An exposed β-strand edge poses a particular chemical problem: its backbone amides and carbonyls need partners in register, while the side chains beside it mix greasy and charged surfaces. The target here, a phosphoesterase from a Bacillota bacterium, offers two such edges and a nearby helix to a 69-residue minibinder. All structures and outcomes below are computed predictions, with nothing measured.

The target sequence is: MKIVVISDTHGDFYELKRVLMIENGADMFLHAGDVESFGNEDISPFAAVKGNCDYGFSKFPKEFWAKTPYGLLYMRHYPYFGSEELESFYQKGARILIHGHTHIKESKTYKNMFIFCPGSLTKPRDGSASYLVLEVQEKSVKATFKTL

The starting design is: ETITFTFTLDGNTLIVEVTVEANGNTLTRTFTFELDDDDDDDDYKTFTFSRDEDGSPSFSVVRRRLRRR

Predicted structure:
């Protein structure tokens, strides 16, 4: 199962389209928030969650859930890693957590649950514009951070 | 430049392979963790990437205890 994740594009549509051209054949396209200036139809096939800069006519949900061969995938914009919250997600069957907001590439584990931030596609704070490609299998997750 | 994390679950063992590909060079490091109910030190791990003084890539794993009280 191939999943493409971008985040924090801040009104830049061009780089989003570049990712779509590069990463054809994905099963899922996700946006971890701060889309700005664009709605669901504009960013199709990306499913987005609402970031702190997404207001007005943008009607993104605050969180996203999906099934994967490895377990449930959860995405929201805000990073939150309290021990009780991580255990709660784990007990619910979540195995992949995705967030945005920081503009910094991130890979963490809690038990065999993985937490990722793709970084910012357009406004990185860690020196390089980036996105994330997940290749998910029943007992394996391959997470590739790519730069533009 | 790409950074790839391959997480493989083999029974109660988590295998993490980290590969960096840059400028025609490839560096790979492998980490192995036992998933254990009684060992809080292995519950939460952050993988960081940095460069040495000569520009060579370097990986580290920071293990953090999550307070249960």
């Amino acid at each position: 199962m191939k999943i493409v994740v971008i985040s924090d594009t801040h009104g830049d549509f061009y780089e989003l389209k570049r990712v779509l051209m590069i990463e054809n054949g994905a099963d899922m396209f996700l946006h971890a928030g701060d889309v700005e200036s664009f709605g669901n139809e504009d960013i199709s096939p990306f499913a987005a969650v609402k970031g702190n800069c997404d207001y007005g006519f943008s009607k993104f949900p605050k969180e996203f859930w999906a099934k994967t061969p490895y377990g449930l995938l959860y995405m929201r914009h805000y990073p939150y890693f309290g021990s009780e919250e991580l255990e709660s997600f784990y007990q619910k069957g979540a195995r992949i957590l995705i967030h945005g907001h920081t503009h910094i590439k991130e890979s963490k584990t809690y038990k065999n649950m993985f937490i990722f931030c793709p970084g910012s596609l357009t406004k990185p704070r860690d020196g390089s514009a980036s996105y994330l490609v997940l290749e998910v299998q029943e007992k394996s997750v391959k997470a590739t951070f790519k730069t533009l | 430049e790409t950074i790839t994390f391959t997480f493989t679950l083999d029974g109660n063992t988590l295998i993490v392979e980290v590969t960096v590909e840059a400028n025609g060079n490839t560096l790979t490091r492998t980490f192995t963790f036992e998933l254990d109910d009684d060992d809080d030190d292995d519950d939460y791990k952050t993988f960081t990437f940095s460069r040495d003084e000569d520009g060579s890539p370097s990986f580290s794993v920071v293990r953090r205890r999550l307070r249960r009280r």

The binder's first strand pairs with the target from Lys139 to Phe145, and its fourth with Ser107 to Lys111. Binder Phe5, Phe7 and Leu14 lie against the target's aromatic rings, while binder Leu66 reaches Ser83 in the target helix. Each step makes several substitutions in the running best, initially the starting design, so none can be judged alone.

Carrying T2I, L9R and F47M, the binder is predicted to bind more weakly than the running best. Binder Arg9 preserves the leucine's contacts, but Met47 loses the backbone hydrogen bond to target Ser107, suggesting looser strand pairing.

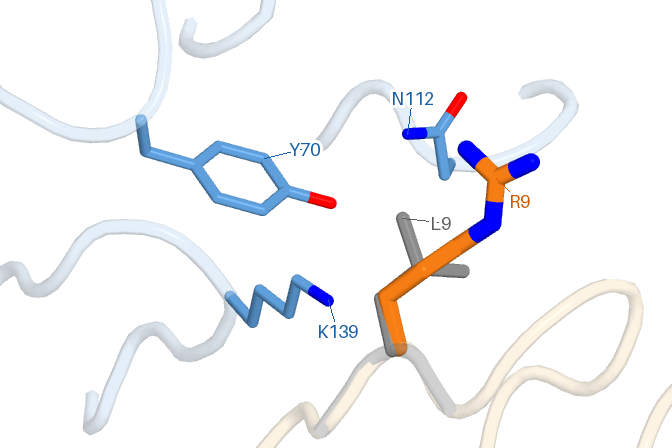
L9R is shown with target Tyr70, Asn112 and Lys139, with the old side chain gray, the new one orange and target residues blue. Dashes in these pictures mark polar contacts in a single prediction; the description keeps to bonds found in a majority of the models.

With Y44L, K45I and R67P, predicted binding improves, and this variant becomes the running best. Binder Leu44 still rests on target Lys108 but gives up the tyrosine's hydrogen bond and its packing against Leu86 and Tyr110. Binder Ile45 keeps the backbone bond to target Thr109. The contacts do not explain the gain, although isoleucine favors strands and removes a positive charge from a lysine-rich neighborhood.

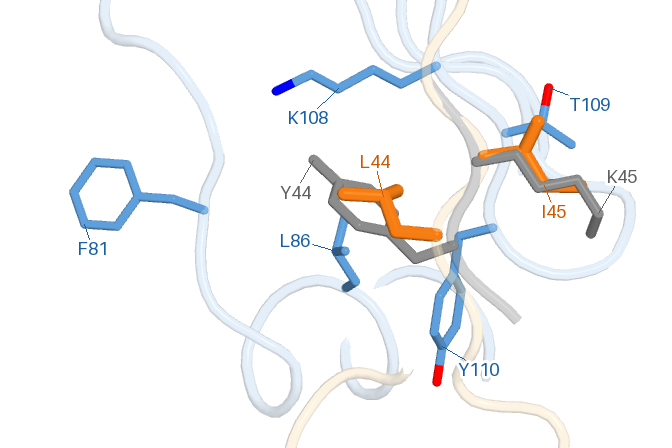
Y44L and K45I are shown with target Leu86, Lys108, Thr109 and Tyr110.

Introducing F5S, L44T and F49Y weakens the computed affinity. Binder Tyr49 gains a hydrogen bond to target Ser107, but Ser5 no longer covers that residue or Phe145. A small polar side chain may suit this partly hydrophobic surface poorly.

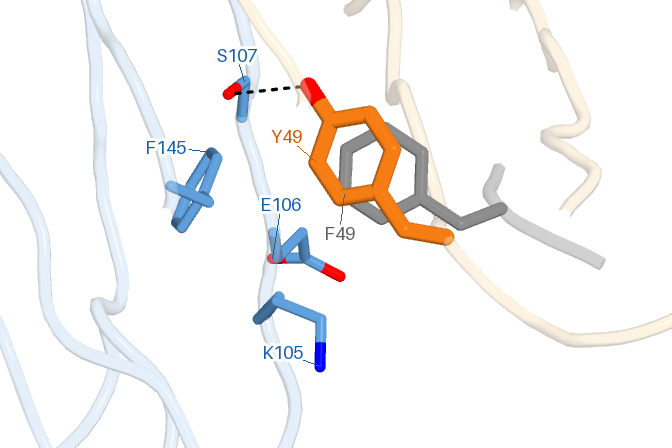
F49Y is shown with target Lys105, Glu106, Ser107 and Phe145.

The predicted affinity of the F7D, L9W and D43S variant falls far behind the running best. No reliable bound arrangement emerges. Binder Phe7 had nestled against target Phe114, Phe116 and Val141, where burying a carboxylate would probably be costly.

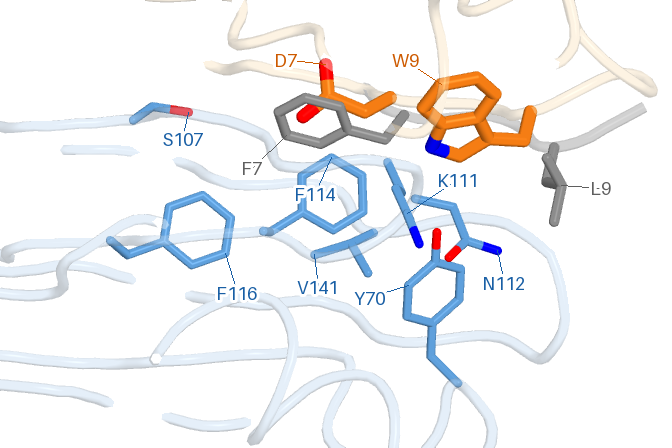
F7D and L9W are shown with target residues including Asn112, Phe114, Phe116 and Val141.

Bearing F5M, L14K and F47V, the binder is expected to be much weaker. The complex is too uncertain to interpret, but a lysine replacing binder Leu14 would plausibly bring charge against target Phe114.

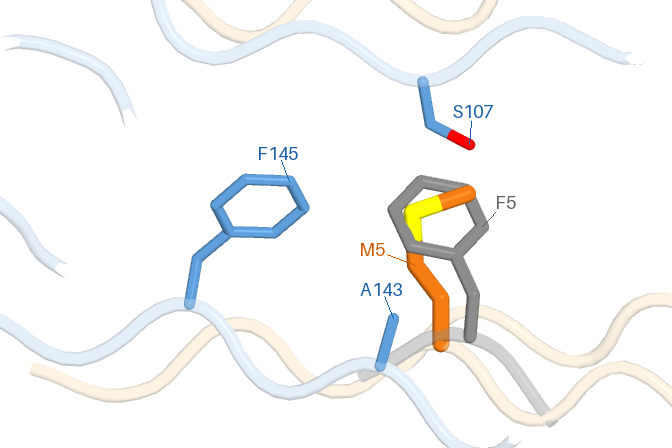
F5M is shown with target Ser107, Ala143 and Phe145.

For T8W, L14I and F49Y, modelled binding worsens. Binder Trp8 settles on target Ser140 and Ile14 extends to Asn112, yet Tyr49 leaves target Lys105 and Phe7 loses its backbone bond to Ser140. The added packing apparently fails to compensate.

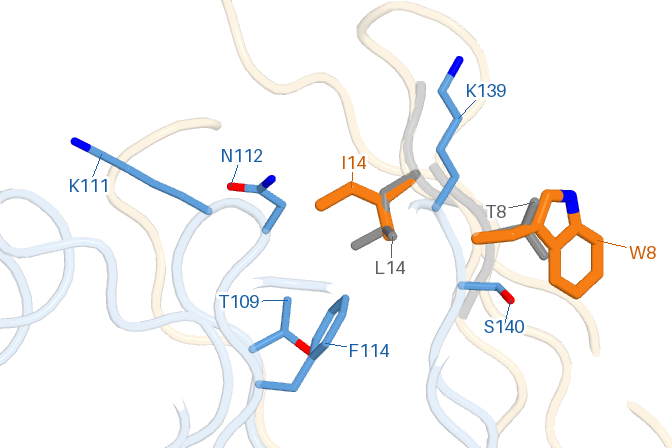
L14I and T8W are shown with target Asn112, Phe114, Lys139 and Ser140.

Together, I3D, L9E and R68F lower the predicted affinity. Binder Glu9 adds hydrogen bonds to target Tyr70 and Asn112, but such exposed bonds compete with water. Binder Asp3 retains its backbone pairing with target Phe145, though aspartate is generally a poor strand former.

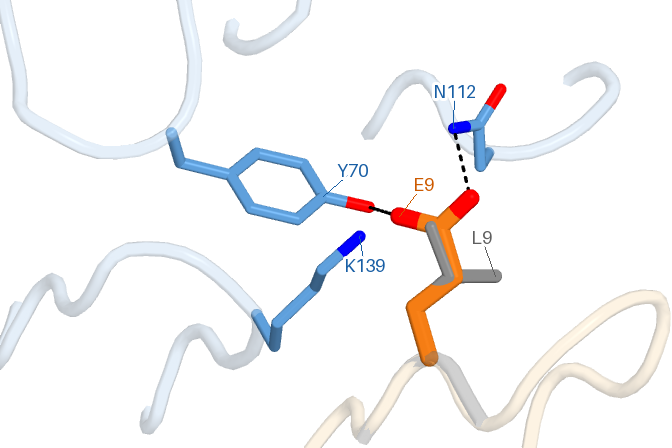
L9E is shown with target Tyr70, Asn112 and Lys139.

In computed affinity, the F5R, D42E and F47L variant trails by a wide margin. It has no dependable placement on the target. Losing both binder phenylalanines beside target Ser107, and placing a charge near Phe145, may be responsible.

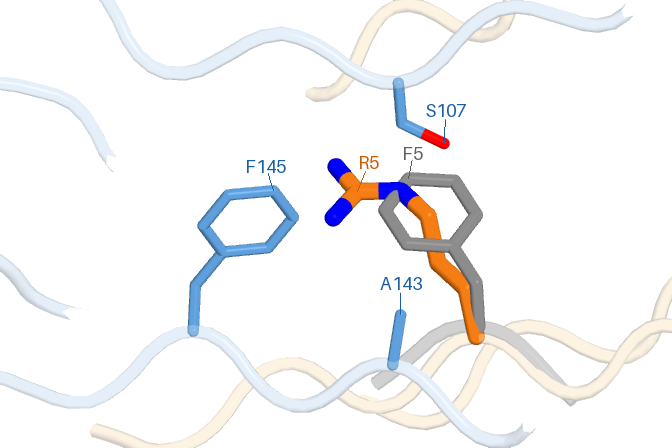
F5R is shown with target Ser107, Ala143 and Phe145.

With L9F, L66F and R69N, the binder is probably weaker than the running best. Binder Phe66 adds target Gly82 and Leu86 to the leucine's partners, and Phe9 reproduces the old contacts. Apart from a lost bond between binder Phe7 and target Ser140, little explains the decline.

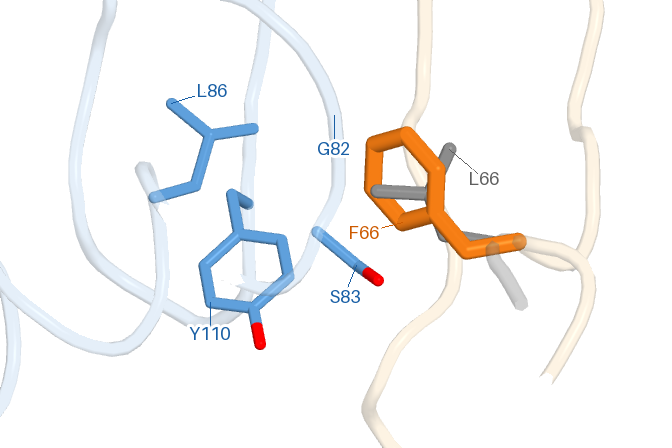
L66F is shown with target Gly82, Ser83, Leu86 and Tyr110.

Under F5G, I45L and L66S, predicted binding deteriorates sharply. Backbone pairing survives at binder positions 5 and 45, but Gly5 cannot pack on target Phe145, and Ser66 releases Ser83 and Tyr110. Glycine's flexibility may also destabilize the strand.

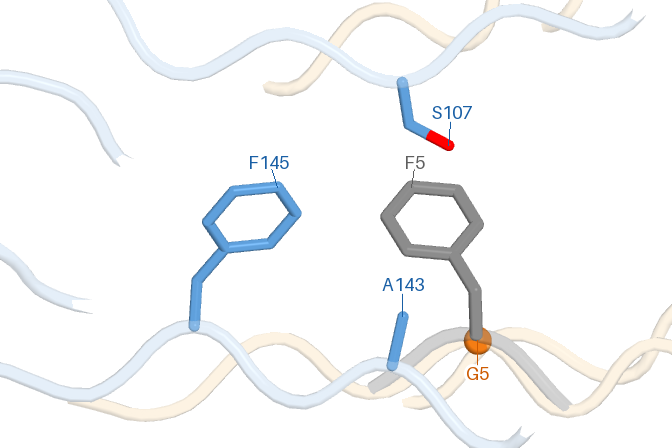
F5G is shown with target Ser107, Ala143 and Phe145.

The combination F7S, F49Q and P67S leaves the expected affinity about unchanged, and is not retained. Binder Ser7 still meets target Phe114 and pairs with Val141, despite losing Phe116, while binder Ile3 gains packing on Phe145. The ring at position 7 thus seems dispensable in this setting.

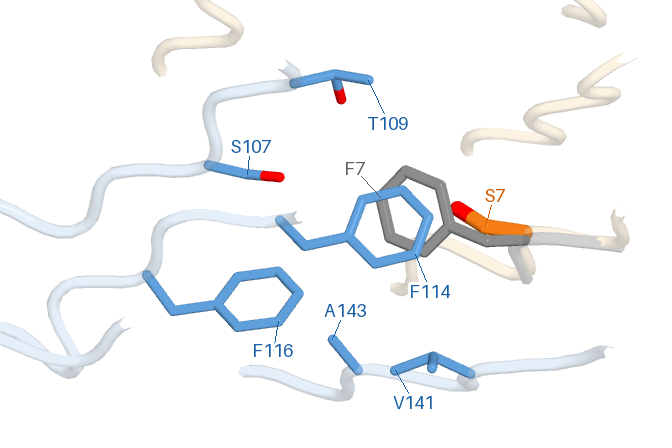
F7S is shown with target Phe114, Phe116 and Val141.

The I3Y, I45Q and F49Y variant comes out behind in predicted affinity. Binder Tyr3 spreads over target Lys105 and Phe145, whereas Tyr49 loses Lys105. Binder Gln45 keeps its backbone bond, so any cost there may reflect the loss of a β-branched hydrophobic side chain.

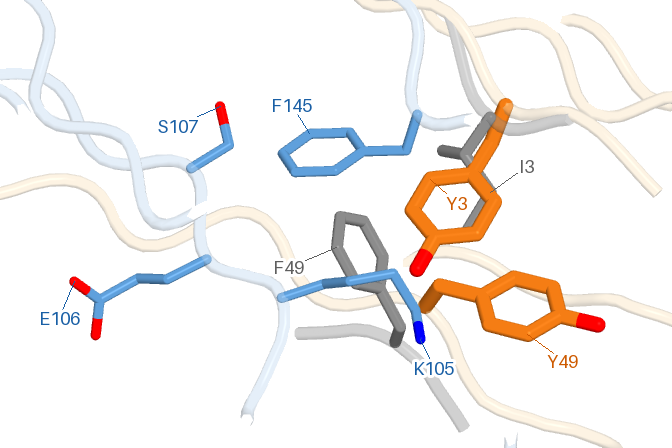
I3Y and F49Y are shown with target Lys105, Ser107 and Phe145.

Carrying F5V, D43V and T46E, the binder is predicted to be stronger and becomes the running best. Binder Val5 keeps the backbone bond to target Ala143 and relinquishes the ring's packing, while binder Ile3 now rests on Lys105 and Phe145. Binder Glu46 lies against target Lys108, a complementary charge, and the backbone of binder Asp41 bonds to target Tyr110. Binder Val43 only grazes the target, so the valines may help by favoring strand geometry.

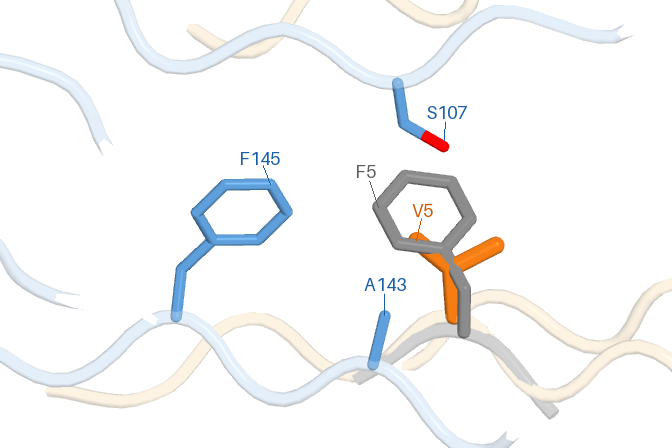
F5V is shown with target Ser107, Ala143 and Phe145.

With R29K, D42N and T48R, computed binding stays roughly level, and the running best stands. Binder positions 29 and 48 make no lasting target contact, and Asn42 merely brushes target Ser83 and Tyr110, consistent with peripheral roles.

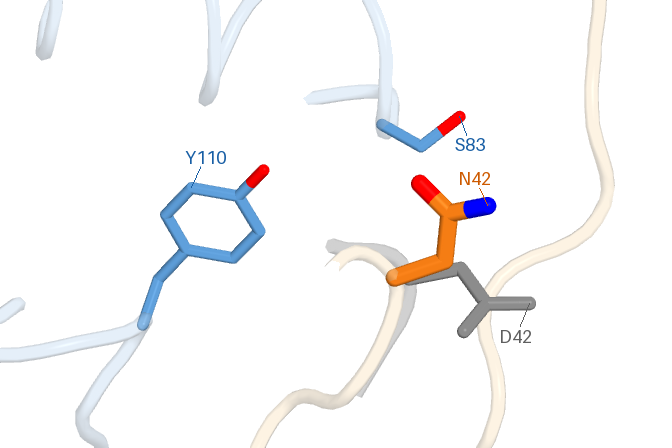
D42N is shown with target Ser83 and Tyr110.

Making T6E, D42N and V61P reduces the modelled affinity. Binder Glu6 packs on target Lys142, but binder Asp41 and Leu66 both disengage from target Tyr110. Binder Pro61 lies away from the interface and may act by disrupting its own strand.

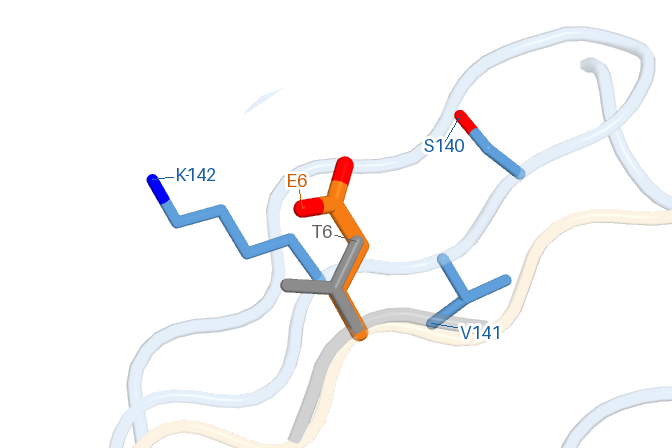
T6E is shown with target Ser140, Val141 and Lys142.

The predicted affinity of the I3V, D42T and I45H variant falls short. The shorter binder Val3 holds target Phe145 but misses Lys105. Binder Thr42 gains packing on target Ser83, while Pro67 loses its backbone bond there, and His45 again replaces the strand-favoring isoleucine.

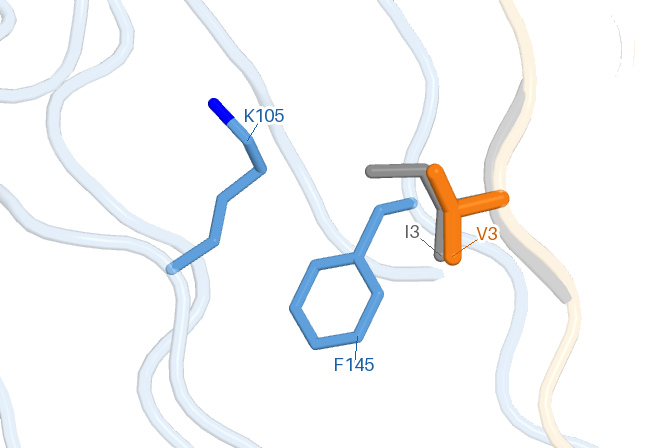
I3V is shown with target Lys105 and Phe145.

Given L9A, F49K and L66P, the binder is expected to bind far more weakly. Binder Ala9 exchanges target Asn112 for Tyr70, Lys49 leaves Ser107, and Pro66 loses Gly82 and Tyr110. Thinner packing in these separate regions probably adds up.

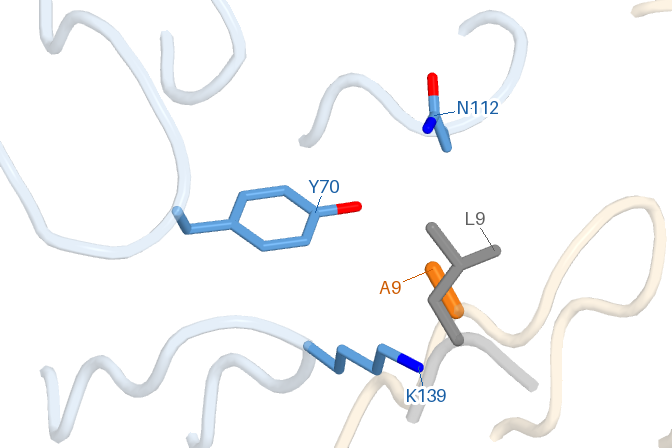
L9A is shown with target Tyr70, Asn112 and Lys139.

For V43D, L44E and F49Y, predicted binding drops steeply. Binder Glu44 forms a salt bridge with target Lys108 but abandons Tyr110, and Tyr49 slips off Ser107. Binder Glu46 now sits near target Glu106, suggesting that this strand has become too acidic.

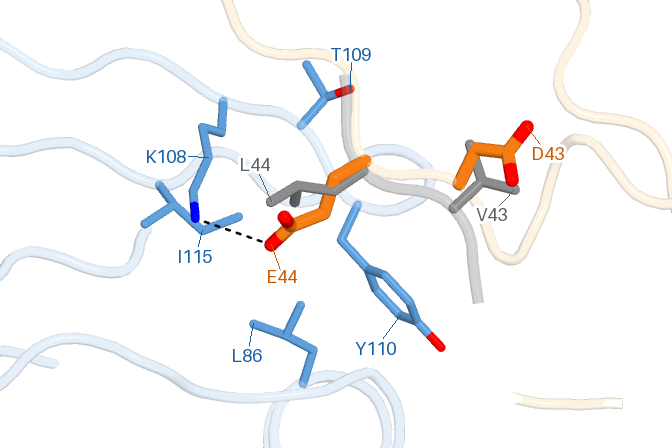
L44E and V43D are shown with target Leu86, Lys108, Thr109 and Tyr110.

The best design overall carries Y44L, K45I and R67P together with F5V, D43V and T46E. It has a confidently modelled interface and is predicted to bind better than the start.

Its sequence is: ETITVTFTLDGNTLIVEVTVEANGNTLTRTFTFELDDDDDDDVLIEFTFSRDEDGSPSFSVVRRRLPRR

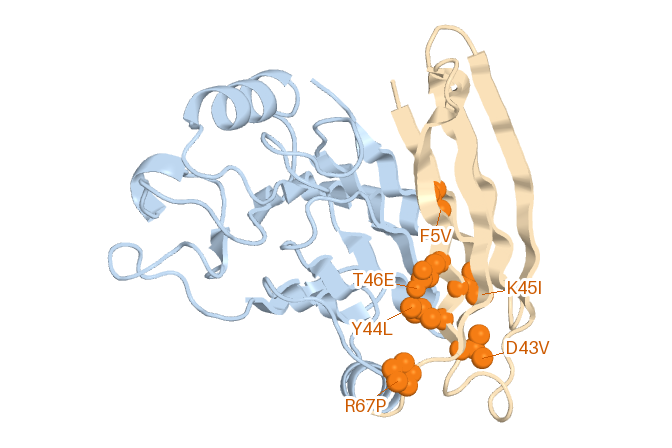
The whole complex is shown with the target pale blue, the binder pale orange and side chains that differ from the start as orange spheres.

The predictions favor a binder that pairs with both target edges, through binder positions 3, 5, 7 and 9 on one side and 45 and 47 on the other. Although no substitution is isolated, the pattern favors β-branched hydrophobic residues at 3, 5, 43 and 45, with Ile3 covering target Lys105 and Phe145. It also favors binder Leu9 by target Asn112, Leu14 on Phe114, Phe47 and Phe49 by Ser107, Leu44 and Leu66 around Tyr110, and Glu46 beside Lys108. Binder Phe7 fits the target's aromatic patch, though serine is tolerated in one combination. The predictions disfavor charge against that patch, glycine or proline within strands, and further acids on the fourth strand, and they repeatedly fail to reward extra bulk or an added polar contact gained while existing contacts are lost.